# Tuning an antibody against a Chloroflexota TIR domain protein

The target is a TIR domain-containing protein from Chloroflexota: MSKINRYVFVLWGERFEEAAAAIFVTELRKAGLLVKLVGLDSGHLSGANGLKLLPDLTLGQALLRATQAICVIFPCRSADIQPFNHDPRLREFIGQAQASGARFIIKSAAELEDFELGLCPMVYPEGEALLEFAAELAQVLSAMQ

The starting binder is an antibody Fv: VH: DVQLQESGPSLVKPSQTLSLTCSVTGDSSTIEGWSWIRKFPGNRLEYMGYVLDGDTALYNPSLKSRISITRDTSKNQYYLDLNSVTTEDTATYYCANDLLDYWGQGTLVTVSA VL: DIVLTQSPATLSVTPGNSVSLSCRASQSVYSDLHWYQQKSHESPRLLIKAASTLVSGIPSRFSGSGSGTDFTLSINSVETEDFGMYFCQQDSSLPFTFGGGTKLEIK

Structure prediction before any mutation:
């Protein structure tokens, strides 16, 4: 039996936090983790400061993988996720990832409460502490493999 | 560069199980999952289902209890089993990767008495 | 299931002229719509991903536009090698679905 894929998902919409997204992606990939960028809309997404990144997967493609999620990261503000609060695709993805034991990493404590799924997310720090947080996260996730 | 090729019977009788193999050659190191798609007479395409590395599978609800997609990674082969076929299952069957950007050549399977 | 309706079913064109093919979704698929070409006796070939992103190696005469429910594939100055079937496909919602296709044929 070959290696079981264990995914880290970085989900974003318009006005995502570019520096946070880049730090999580680079630190976790550097640690050898399987990291997928998922746009909440796969089209022309710009970060809060105008940087455009191409996602790896659509949300539907990510949903196919949700039961193999070990971590889901939202490098964005609640206001930027709010347009998707009634999107059944995103609710299903979060529910499946939670049922699979994935950790949730968010910008602010209230960020995913509207989904009413009883999540226990971690809030990532701002500024210079973010790099160390991402490196420690990579160590924790690597130990789960 | 990756290449996919379907193989299996071209004729299957009603009520039998249709079994197809997808053989993968070339560099598939970046591919994480495998899909089966079929094209009916009249050019209608249907996504049948998908299997990830680690044996997680997801099937189109229209096929639910009839379909099984499995893999043998030591042989780099992926399999489709479709049970209890009828003439309505006559189609060209394709294997493809998870993102649907690599496709096999397709194999026509006819279901008739 | 999300229904993708392609029009016209058949489009006859003289080489050198330009054409537009339509795909309409029964509900929003955002930009998660992709275009494929399938020539006789060949497998589908991805042309455009995410509504408007041209796949590497595809000629620049192909372009895509649209979002939500209305999408267009445009071919500027059709060449003889472009004749065949064109399909749209959505991966916004499960199950993934395809349009019924548009046949592009020589006038």
């Amino acid at each position: 039996m070959s290696k079981i894929n264990r995914y880290v998902f970085v989900l974003w919409g318009e006005r995502f936090e570019e520096a946070a997204a880049a730090i999580f992606v680079t630190e976790l990939r550097k640690a050898g983790l399987l990291v997928k960028l998922v746009g909440l809309d796969s089209g022309h997404l710009s970060g809060a400061n105008g940087l455009k990144l191409l996602p790896d997967l659509t949300l539907g493609q990510a949903l196919l993988r949700a039961t193999q999620a070990i971590c889901v990261i939202f490098p964005c503000r609640s206001a930027d996720i709010q347009p998707f609060n009634h999107d059944p695709r995103l609710r299903e993805f979060i529910g499946q990832a939670q049922a699979s034991g994935a950790r949730f990493i968010i910008k602010s404590a209230a960020e995913l409460e509207d989904f009413e799924l009883g999540l226990c997310p971690m809030v990532y720090p701002e500024g210079e502490a973010l790099l160390e947080f991402a490196a420690e996260l990579a160590q924790v996730l690597s130990a789960m493999q | 560069d990756v290449q996919l090729q379907e193989s299996g019977p071209s004729l299957v009788k009603p009520s039998q199980t249709l079994s197809l193999t997808c053989s993968v050659t070339g560099d598939s190191s970046t591919i994480e999952g495998w899909s089966w798609i079929r094209k009916f007479p009249g050019n209608r395409l249907e996504y049948m289902g998908y299997v990830l590395d680690g044996d997680t599978a997801l099937y189109n609800p229209s096929l639910k209890s009839r379909i099984s997609i499995t893999r043998d990674t030591s042989k780099n082969q992926y399999y489709l089993d479709l049970n209890s076929v009828t003439t309505e299952d006559t189609a060209t069957y394709y294997c493809a990767n998870d993102l649907l950007d690599y496709w096999g050549q397709g194999t026509l399977v006819t279901v008739s008495a | 299931d999300i229904v993708l309706t392609q029009s016209p079913a058949t489009l006859s064109v003289t080489p050198g002229n330009s054409v537009s093919l339509s795909c309409r979704a029964s509900q929003s698929v955002y930009s998660d719509l992709h275009w494929y070409q399938q020539k006789s006796h060949e497998s589908p070939r991805l042309l455009i991903k995410a509504a408007s992103t041209l796949v590497s190696g595809i000629p620049s005469r192909f372009s895509g536009s649209g979002s939500g429910t209305d999408f267009t594939l445009s071919i500027n100055s059709v060449e003889t090698e472009d004749f065949g079937m064109y399909f749209c496909q959505q991966d916004s919602s499960l199950p993934f679905t395809f349009g019924g296709g548009t046949k592009l044929e020589i006038k």

The site centers on a helical stretch bearing Gly60, Gln61, Leu63, Leu64 and Arg65. The heavy chain also reaches strand residues Tyr7 and Lys36, while the light chain meets Asp41, Ser42 and Thr58 in loops and Arg89 in another helix.

Antibody residues are prefixed H: (heavy) or L: (light), target residues have no prefix, and numbering is sequential along each chain. All structures and outcomes here are unverified predictions from a structural model. Each mutant is made from, and compared with, the best design so far.

## L:Phe96Lys

Is L:Phe96Lys likely to harm binding? Yes, it is predicted to be very harmful. In CDR-L3, the phenylalanine ring lies against Gly60, Gln61 and Leu64. With lysine, the model cannot place the antibody reliably. A flexible, charged chain is probably a poor substitute for a flat ring on this largely nonpolar patch.

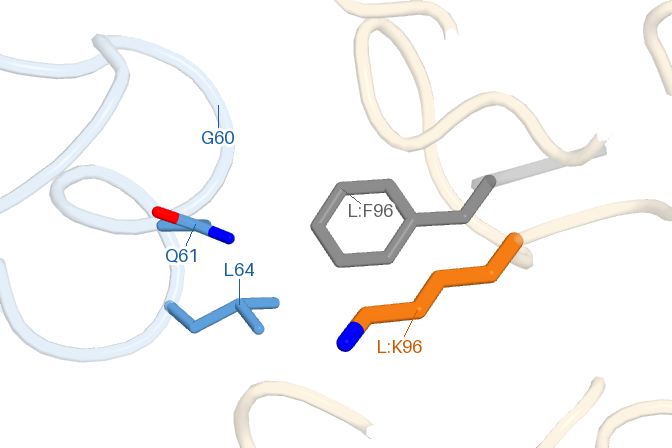
L:Phe96Lys near Gly60, Gln61 and Leu64, with the old side chain gray, the new one orange and target residues blue. Here and below, any dashes link polar atoms that lie close in one sampled model; the discussion ignores those that don't recur across predictions.

## L:Ser92Lys

Does L:Ser92Lys compromise predicted binding? Yes, severely. This CDR-L3 serine hydrogen-bonds to Arg89 through both backbone and side chain. The mutant has no dependable bound arrangement, perhaps because lysine brings extra length and a positive charge next to an arginine.

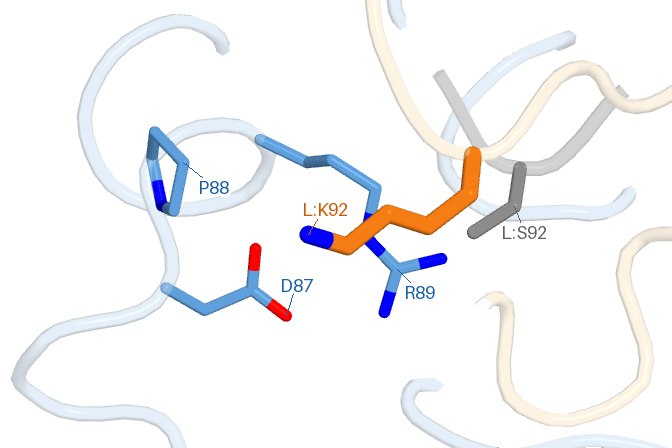
L:Ser92Lys with the target's Asp87, Pro88 and Arg89.

## L:Ser52Asn

Is the L:Ser52Asn mutant predicted to bind more weakly or more strongly? Neither, as it comes out roughly equal. Serine and asparagine alike only graze His44 from CDR-L2, so the swap of small polar residues seems to have little at stake. The serine stays.

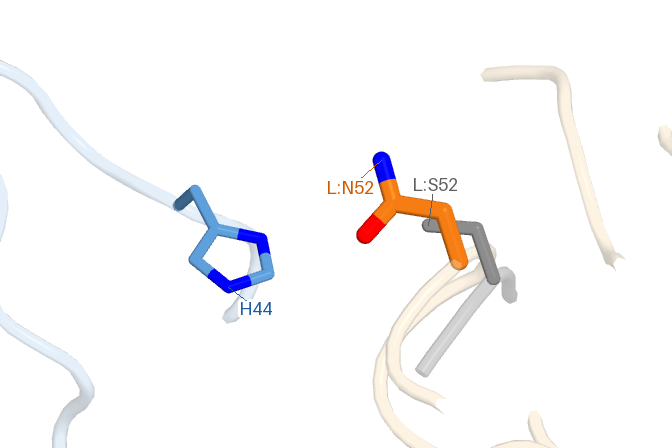
L:Ser52Asn beside the target's His44.

## H:Tyr50Asp and H:Thr56Ser

What do H:Tyr50Asp and H:Thr56Ser do to the strength of the complex? Together, they are predicted to strengthen it. Both sit in CDR-H2. Aspartate keeps the tyrosine's contact with Leu64, while serine gives up the threonine's hydrogen bond to Gln68 and only brushes Thr67 and Gln68.

Elsewhere, H:Leu52 gains contact with Leu64, and L:Asp91 and L:Ser92 form backbone-to-backbone hydrogen bonds with Gly60. Smaller side chains may let the antibody settle closer, though neither change can be credited alone. Both carry forward in the new best design so far.

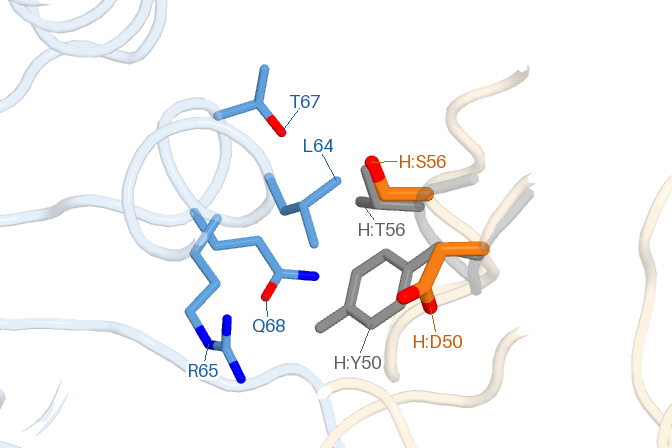
H:Tyr50Asp and H:Thr56Ser with Leu64, Arg65, Thr67 and Gln68 of the target.

## H:Asp98Leu

Is H:Asp98Leu likely to be harmful? Yes, predicted binding weakens. The CDR-H3 aspartate forms a salt bridge with Arg65. Leucine instead rests against Leu57 and Gln61, with a backbone hydrogen bond to the latter.

The antibody shifts, and H:Glu32 loses both Tyr7 and its own salt bridge to Arg65, ending up near the like-charged Asp56. The aspartate appears to help hold the heavy chain in register.

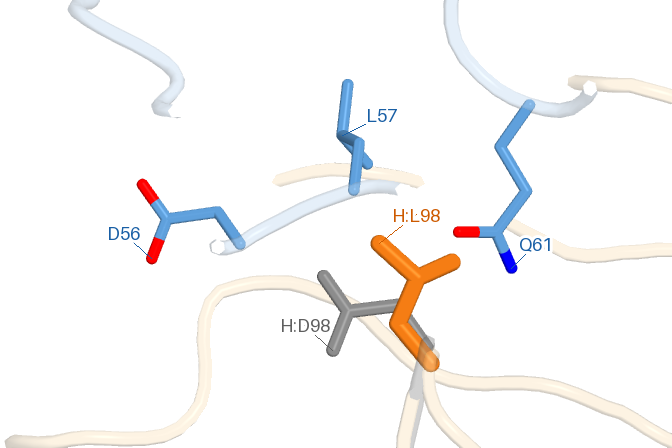
H:Asp98Leu near Asp56, Leu57 and Gln61, with the old binder laid onto the new pose.

## H:Leu99Glu and L:Ser93Gly

Do H:Leu99Glu and L:Ser93Gly compromise binding? Yes, the model expects a large loss. The CDR-H3 leucine sits against Gln61, whereas glutamate only skims Leu57 and Gln61. In CDR-L3, serine has faint contact with Arg89, and glycine with Gly60 and Arg89. L:Ala50 also loses contact with Ser42.

Lost packing or a floppier loop could be responsible, but this pair cannot tell us which.

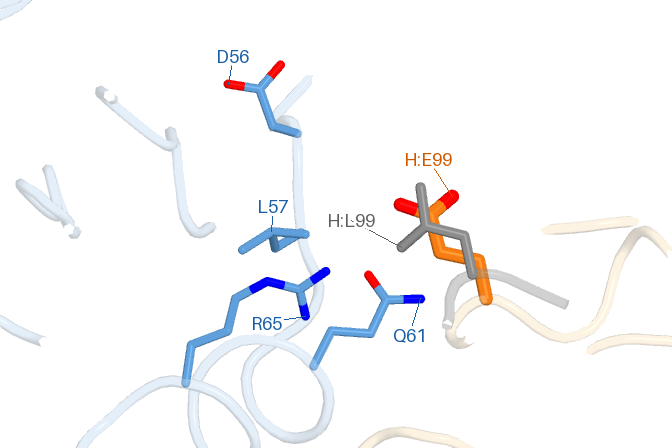
H:Leu99Glu with the target's Asp56, Leu57, Gln61 and Arg65.

## H:Leu99Asn

Is H:Leu99Asn expected to make for a weaker binder or a stronger one? Much weaker, most likely. With asparagine replacing the leucine against Gln61, the model finds no convincing way to dock the antibody. The residues are similar in size, which suggests that leucine's nonpolar surface is what matters.

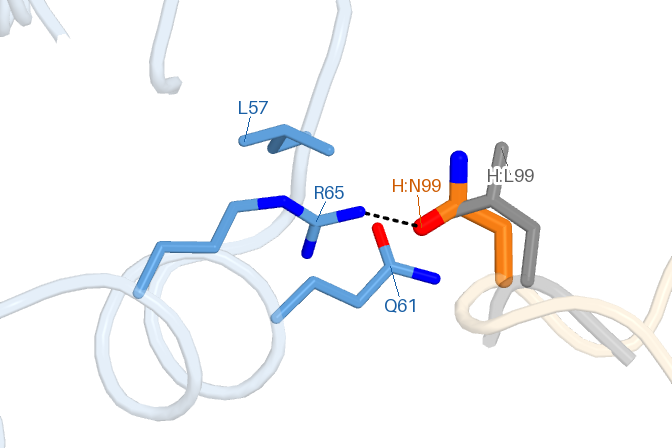
H:Leu99Asn near the target's Leu57, Gln61 and Arg65.

## L:Ser92Arg

What does L:Ser92Arg do to the complex? It weakens it greatly, by prediction. The serine now hydrogen-bonds to Gly60's backbone as well as to Arg89, while the mutant's placement is uncertain. As with lysine, a long, positive side chain seems ill suited beside Arg89.

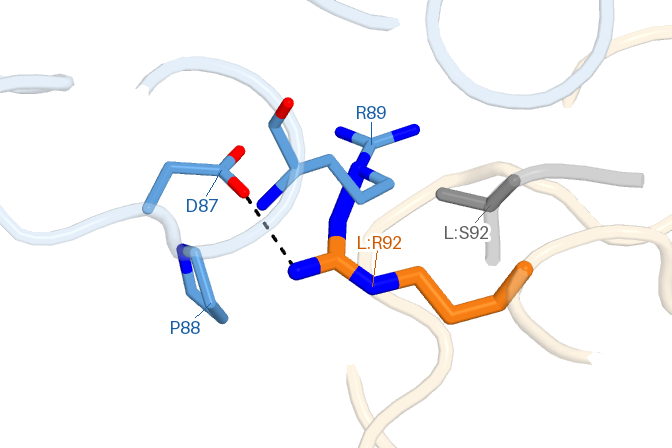
L:Ser92Arg with the target's Asp87, Pro88 and Arg89.

## L:Ser93Trp

Is L:Ser93Trp likely to hurt binding? No, it is predicted to help. Serine hardly reaches Arg89, but tryptophan lies against both Pro88 and Arg89. A broad aromatic ring suits proline's ring and arginine's long side chain, and this apparently outweighs losing the backbone bond between L:Ser92 and Gly60. The tryptophan joins the best design so far.

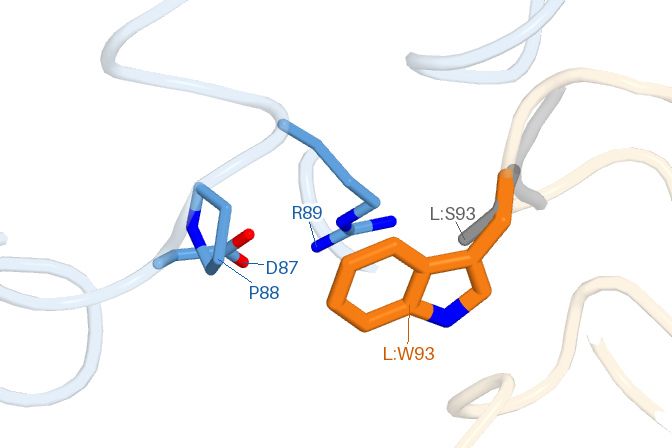
L:Ser93Trp beside the target's Asp87, Pro88 and Arg89.

## L:Ser92Arg with L:Trp93 in place

Does L:Ser92Arg compromise binding in this background? Yes, the predicted loss is large. Arginine replaces the serine that hydrogen-bonds to Arg89, and no trustworthy complex emerges. The neighboring tryptophan does not appear to compensate.

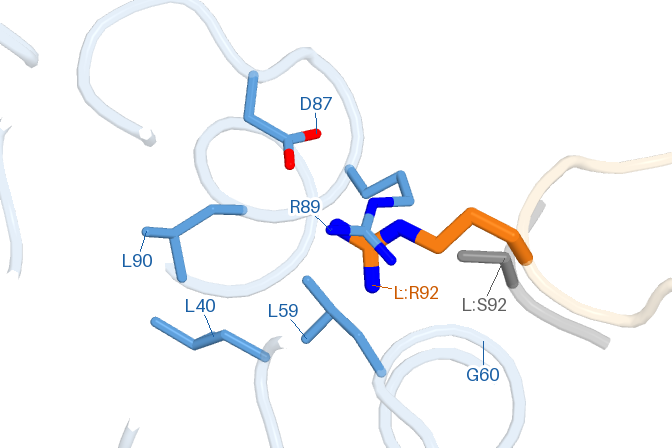
L:Ser92Arg laid onto the earlier design's pose, with Leu40, Leu59, Gly60, Asp87, Arg89 and Leu90.

## L:Ser31Lys

Is the L:Ser31Lys mutant expected to bind more weakly or more strongly? About equally, the model suggests. In CDR-L1, serine hydrogen-bonds to Asp41 and Ser42, while lysine only grazes them. Contacts from H:Leu52 to Leu64 and from L:Ala50 to Ser42 also disappear.

However, L:Asp32 is no longer close to the like-charged Asp41, and that relief may offset the losses. The serine is kept.

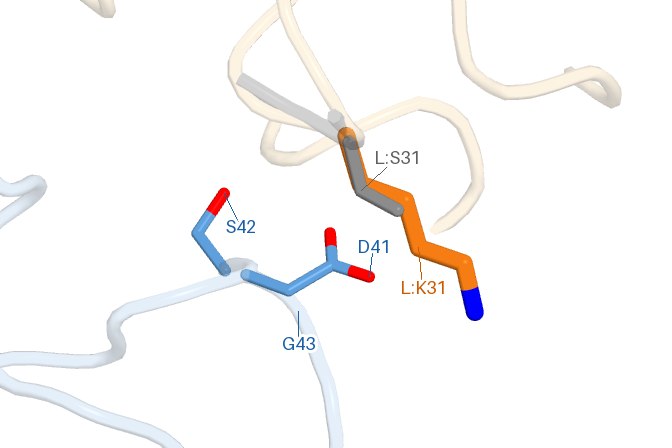
L:Ser31Lys near the target's Asp41, Ser42 and Gly43.

## L:Thr53Met

What does L:Thr53Met do to the strength of the complex? It is expected to increase it. This CDR-L2 position trades a glancing contact with His44 for one with Leu54. Nearby, L:Ser31 rests against Ser42 in place of its backbone hydrogen bond to it, and L:Ala50 loses contact with Ser42.

Methionine is a natural neighbor for leucine, but such faint contacts do not explain the gain. The change carries forward.

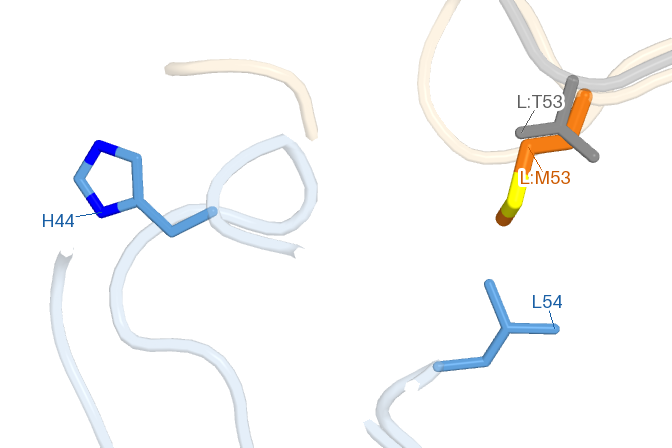
L:Thr53Met with the target's His44 and Leu54.

## H:Asp98Leu with L:Trp93 and L:Met53 in place

Is H:Asp98Leu likely to be harmful here? Yes, modelled binding drops. Leucine exchanges the Arg65 salt bridge for contact with Leu57. The antibody shifts again, taking H:Glu32 away from Tyr7 and Arg65 and toward Asp56. H:Asp50 picks up a salt bridge to Arg65, but that seems insufficient to replace the original network.

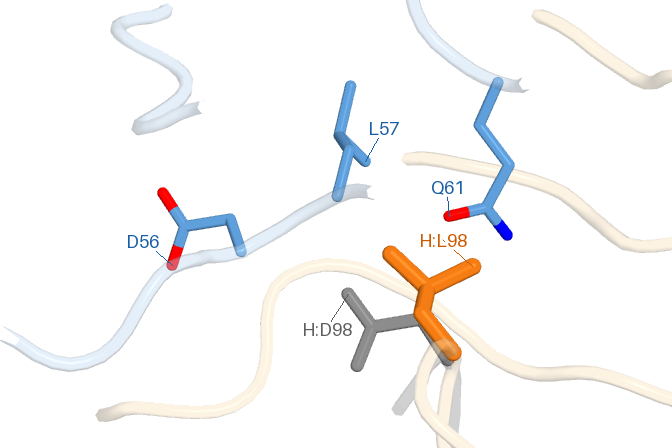
H:Asp98Leu with Asp56, Leu57 and Gln61, the old binder overlaid on the new pose.

## L:Leu94Phe

Does L:Leu94Phe compromise binding? Yes, sharply, according to the prediction. The CDR-L3 leucine nestles against Leu63 and Leu64. Phenylalanine keeps only Leu64, and L:Asp91 loses its backbone bond to Gly60. Both side chains are hydrophobic, so the likely issue is shape: the larger, rigid ring may nudge the loop off the helix.

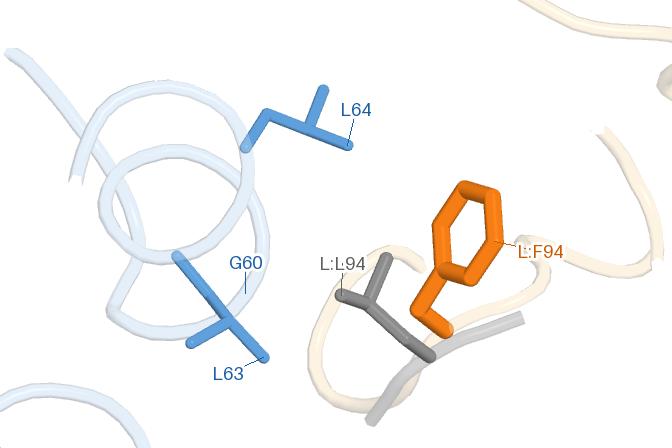
L:Leu94Phe beside the target's Gly60, Leu63 and Leu64.

## L:Ser92Arg with L:Trp93 and L:Met53 in place

Is the L:Ser92Arg mutant predicted to bind more weakly or more strongly in this setting? Far more weakly, most likely. Without the serine that bonds to Arg89, the model again fails to settle on a complex. Size and charge are both plausible causes, and the substitutions tried here do not separate them.

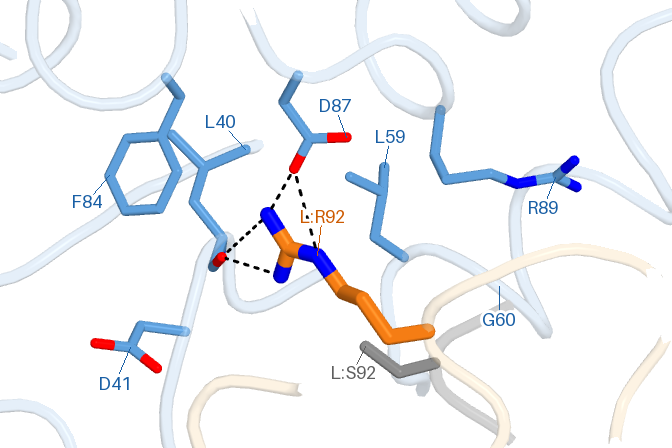
L:Ser92Arg among the target's Leu40, Asp41, Leu59, Gly60, Phe84, Asp87 and Arg89.

## H:Glu32Asp and H:Leu99Asn

What do H:Glu32Asp and H:Leu99Asn do to the complex? They are predicted to weaken it. In CDR-H1, the shorter aspartate keeps glutamate's salt bridges to Lys36 and Arg65 and its hydrogen bond to Tyr7, but no longer lies against that tyrosine. Asparagine replaces leucine's packing against Gln61 with a hydrogen bond.

H:Asp50 gains contact with Leu64, but H:Asp53 loses its bonds to Asn5 and Gln68, and L:Asp91 its backbone bond to Gly60. H:Leu99Asn fared poorly alone, making it a suspect, while the aspartate's own effect is unknown.

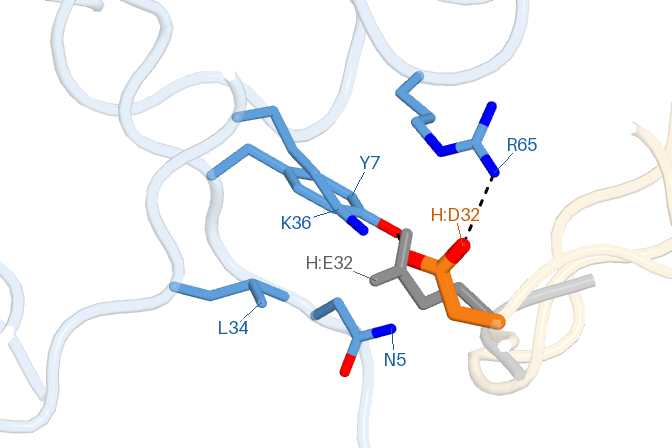
H:Glu32Asp with the target's Asn5, Tyr7, Leu34, Lys36 and Arg65.

## The resulting design

The best design overall carries H:Tyr50Asp, H:Thr56Ser, L:Ser93Trp and L:Thr53Met. It is predicted to bind far better than the start, with a confidently modelled interface.

Its sequences are: VH: DVQLQESGPSLVKPSQTLSLTCSVTGDSSTIEGWSWIRKFPGNRLEYMGDVLDGDSALYNPSLKSRISITRDTSKNQYYLDLNSVTTEDTATYYCANDLLDYWGQGTLVTVSA VL: DIVLTQSPATLSVTPGNSVSLSCRASQSVYSDLHWYQQKSHESPRLLIKAASMLVSGIPSRFSGSGSGTDFTLSINSVETEDFGMYFCQQDSWLPFTFGGGTKLEIK

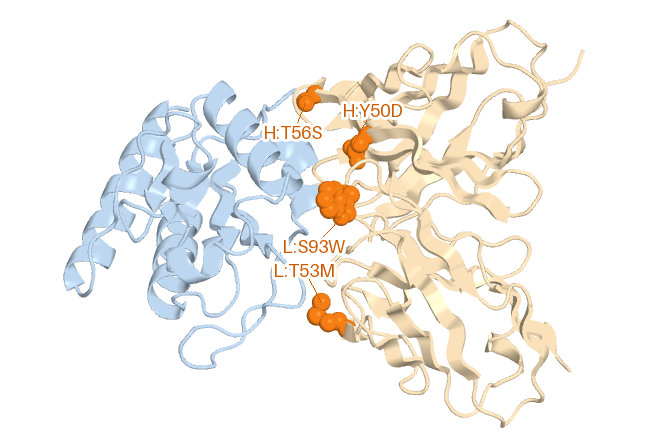
The final complex, with the target pale blue, the binder pale orange and side chains that differ from the start as orange spheres.

## What this target wants

Along the central helix, the predictions favor well-fitted nonpolar side chains: L:Phe96 over Gly60, Gln61 and Leu64, L:Leu94 against Leu63 and Leu64, and H:Leu99 against Gln61. Lysine at L:96, phenylalanine at L:94 and polar replacements at H:99 are best avoided.

Around Arg65, they favor acids. H:Asp98 pairs with it, while H:Glu32 bridges it and Lys36 and also holds Tyr7. Trading the H:98 salt bridge for hydrophobic contact is a predicted loss.

At Arg89, they favor a small hydrogen-bonding serine at L:92, not lysine or arginine, with a broad aromatic next door at L:93 to cover Pro88 too. L:Tyr30, L:Asp32 and L:Asp91 also make extensive contacts, but were never varied.

Finally, the model prefers the smaller aspartate and serine at H:50 and H:56, taken as a pair, and methionine at L:53, while L:31 and L:52 tolerate the swaps tried.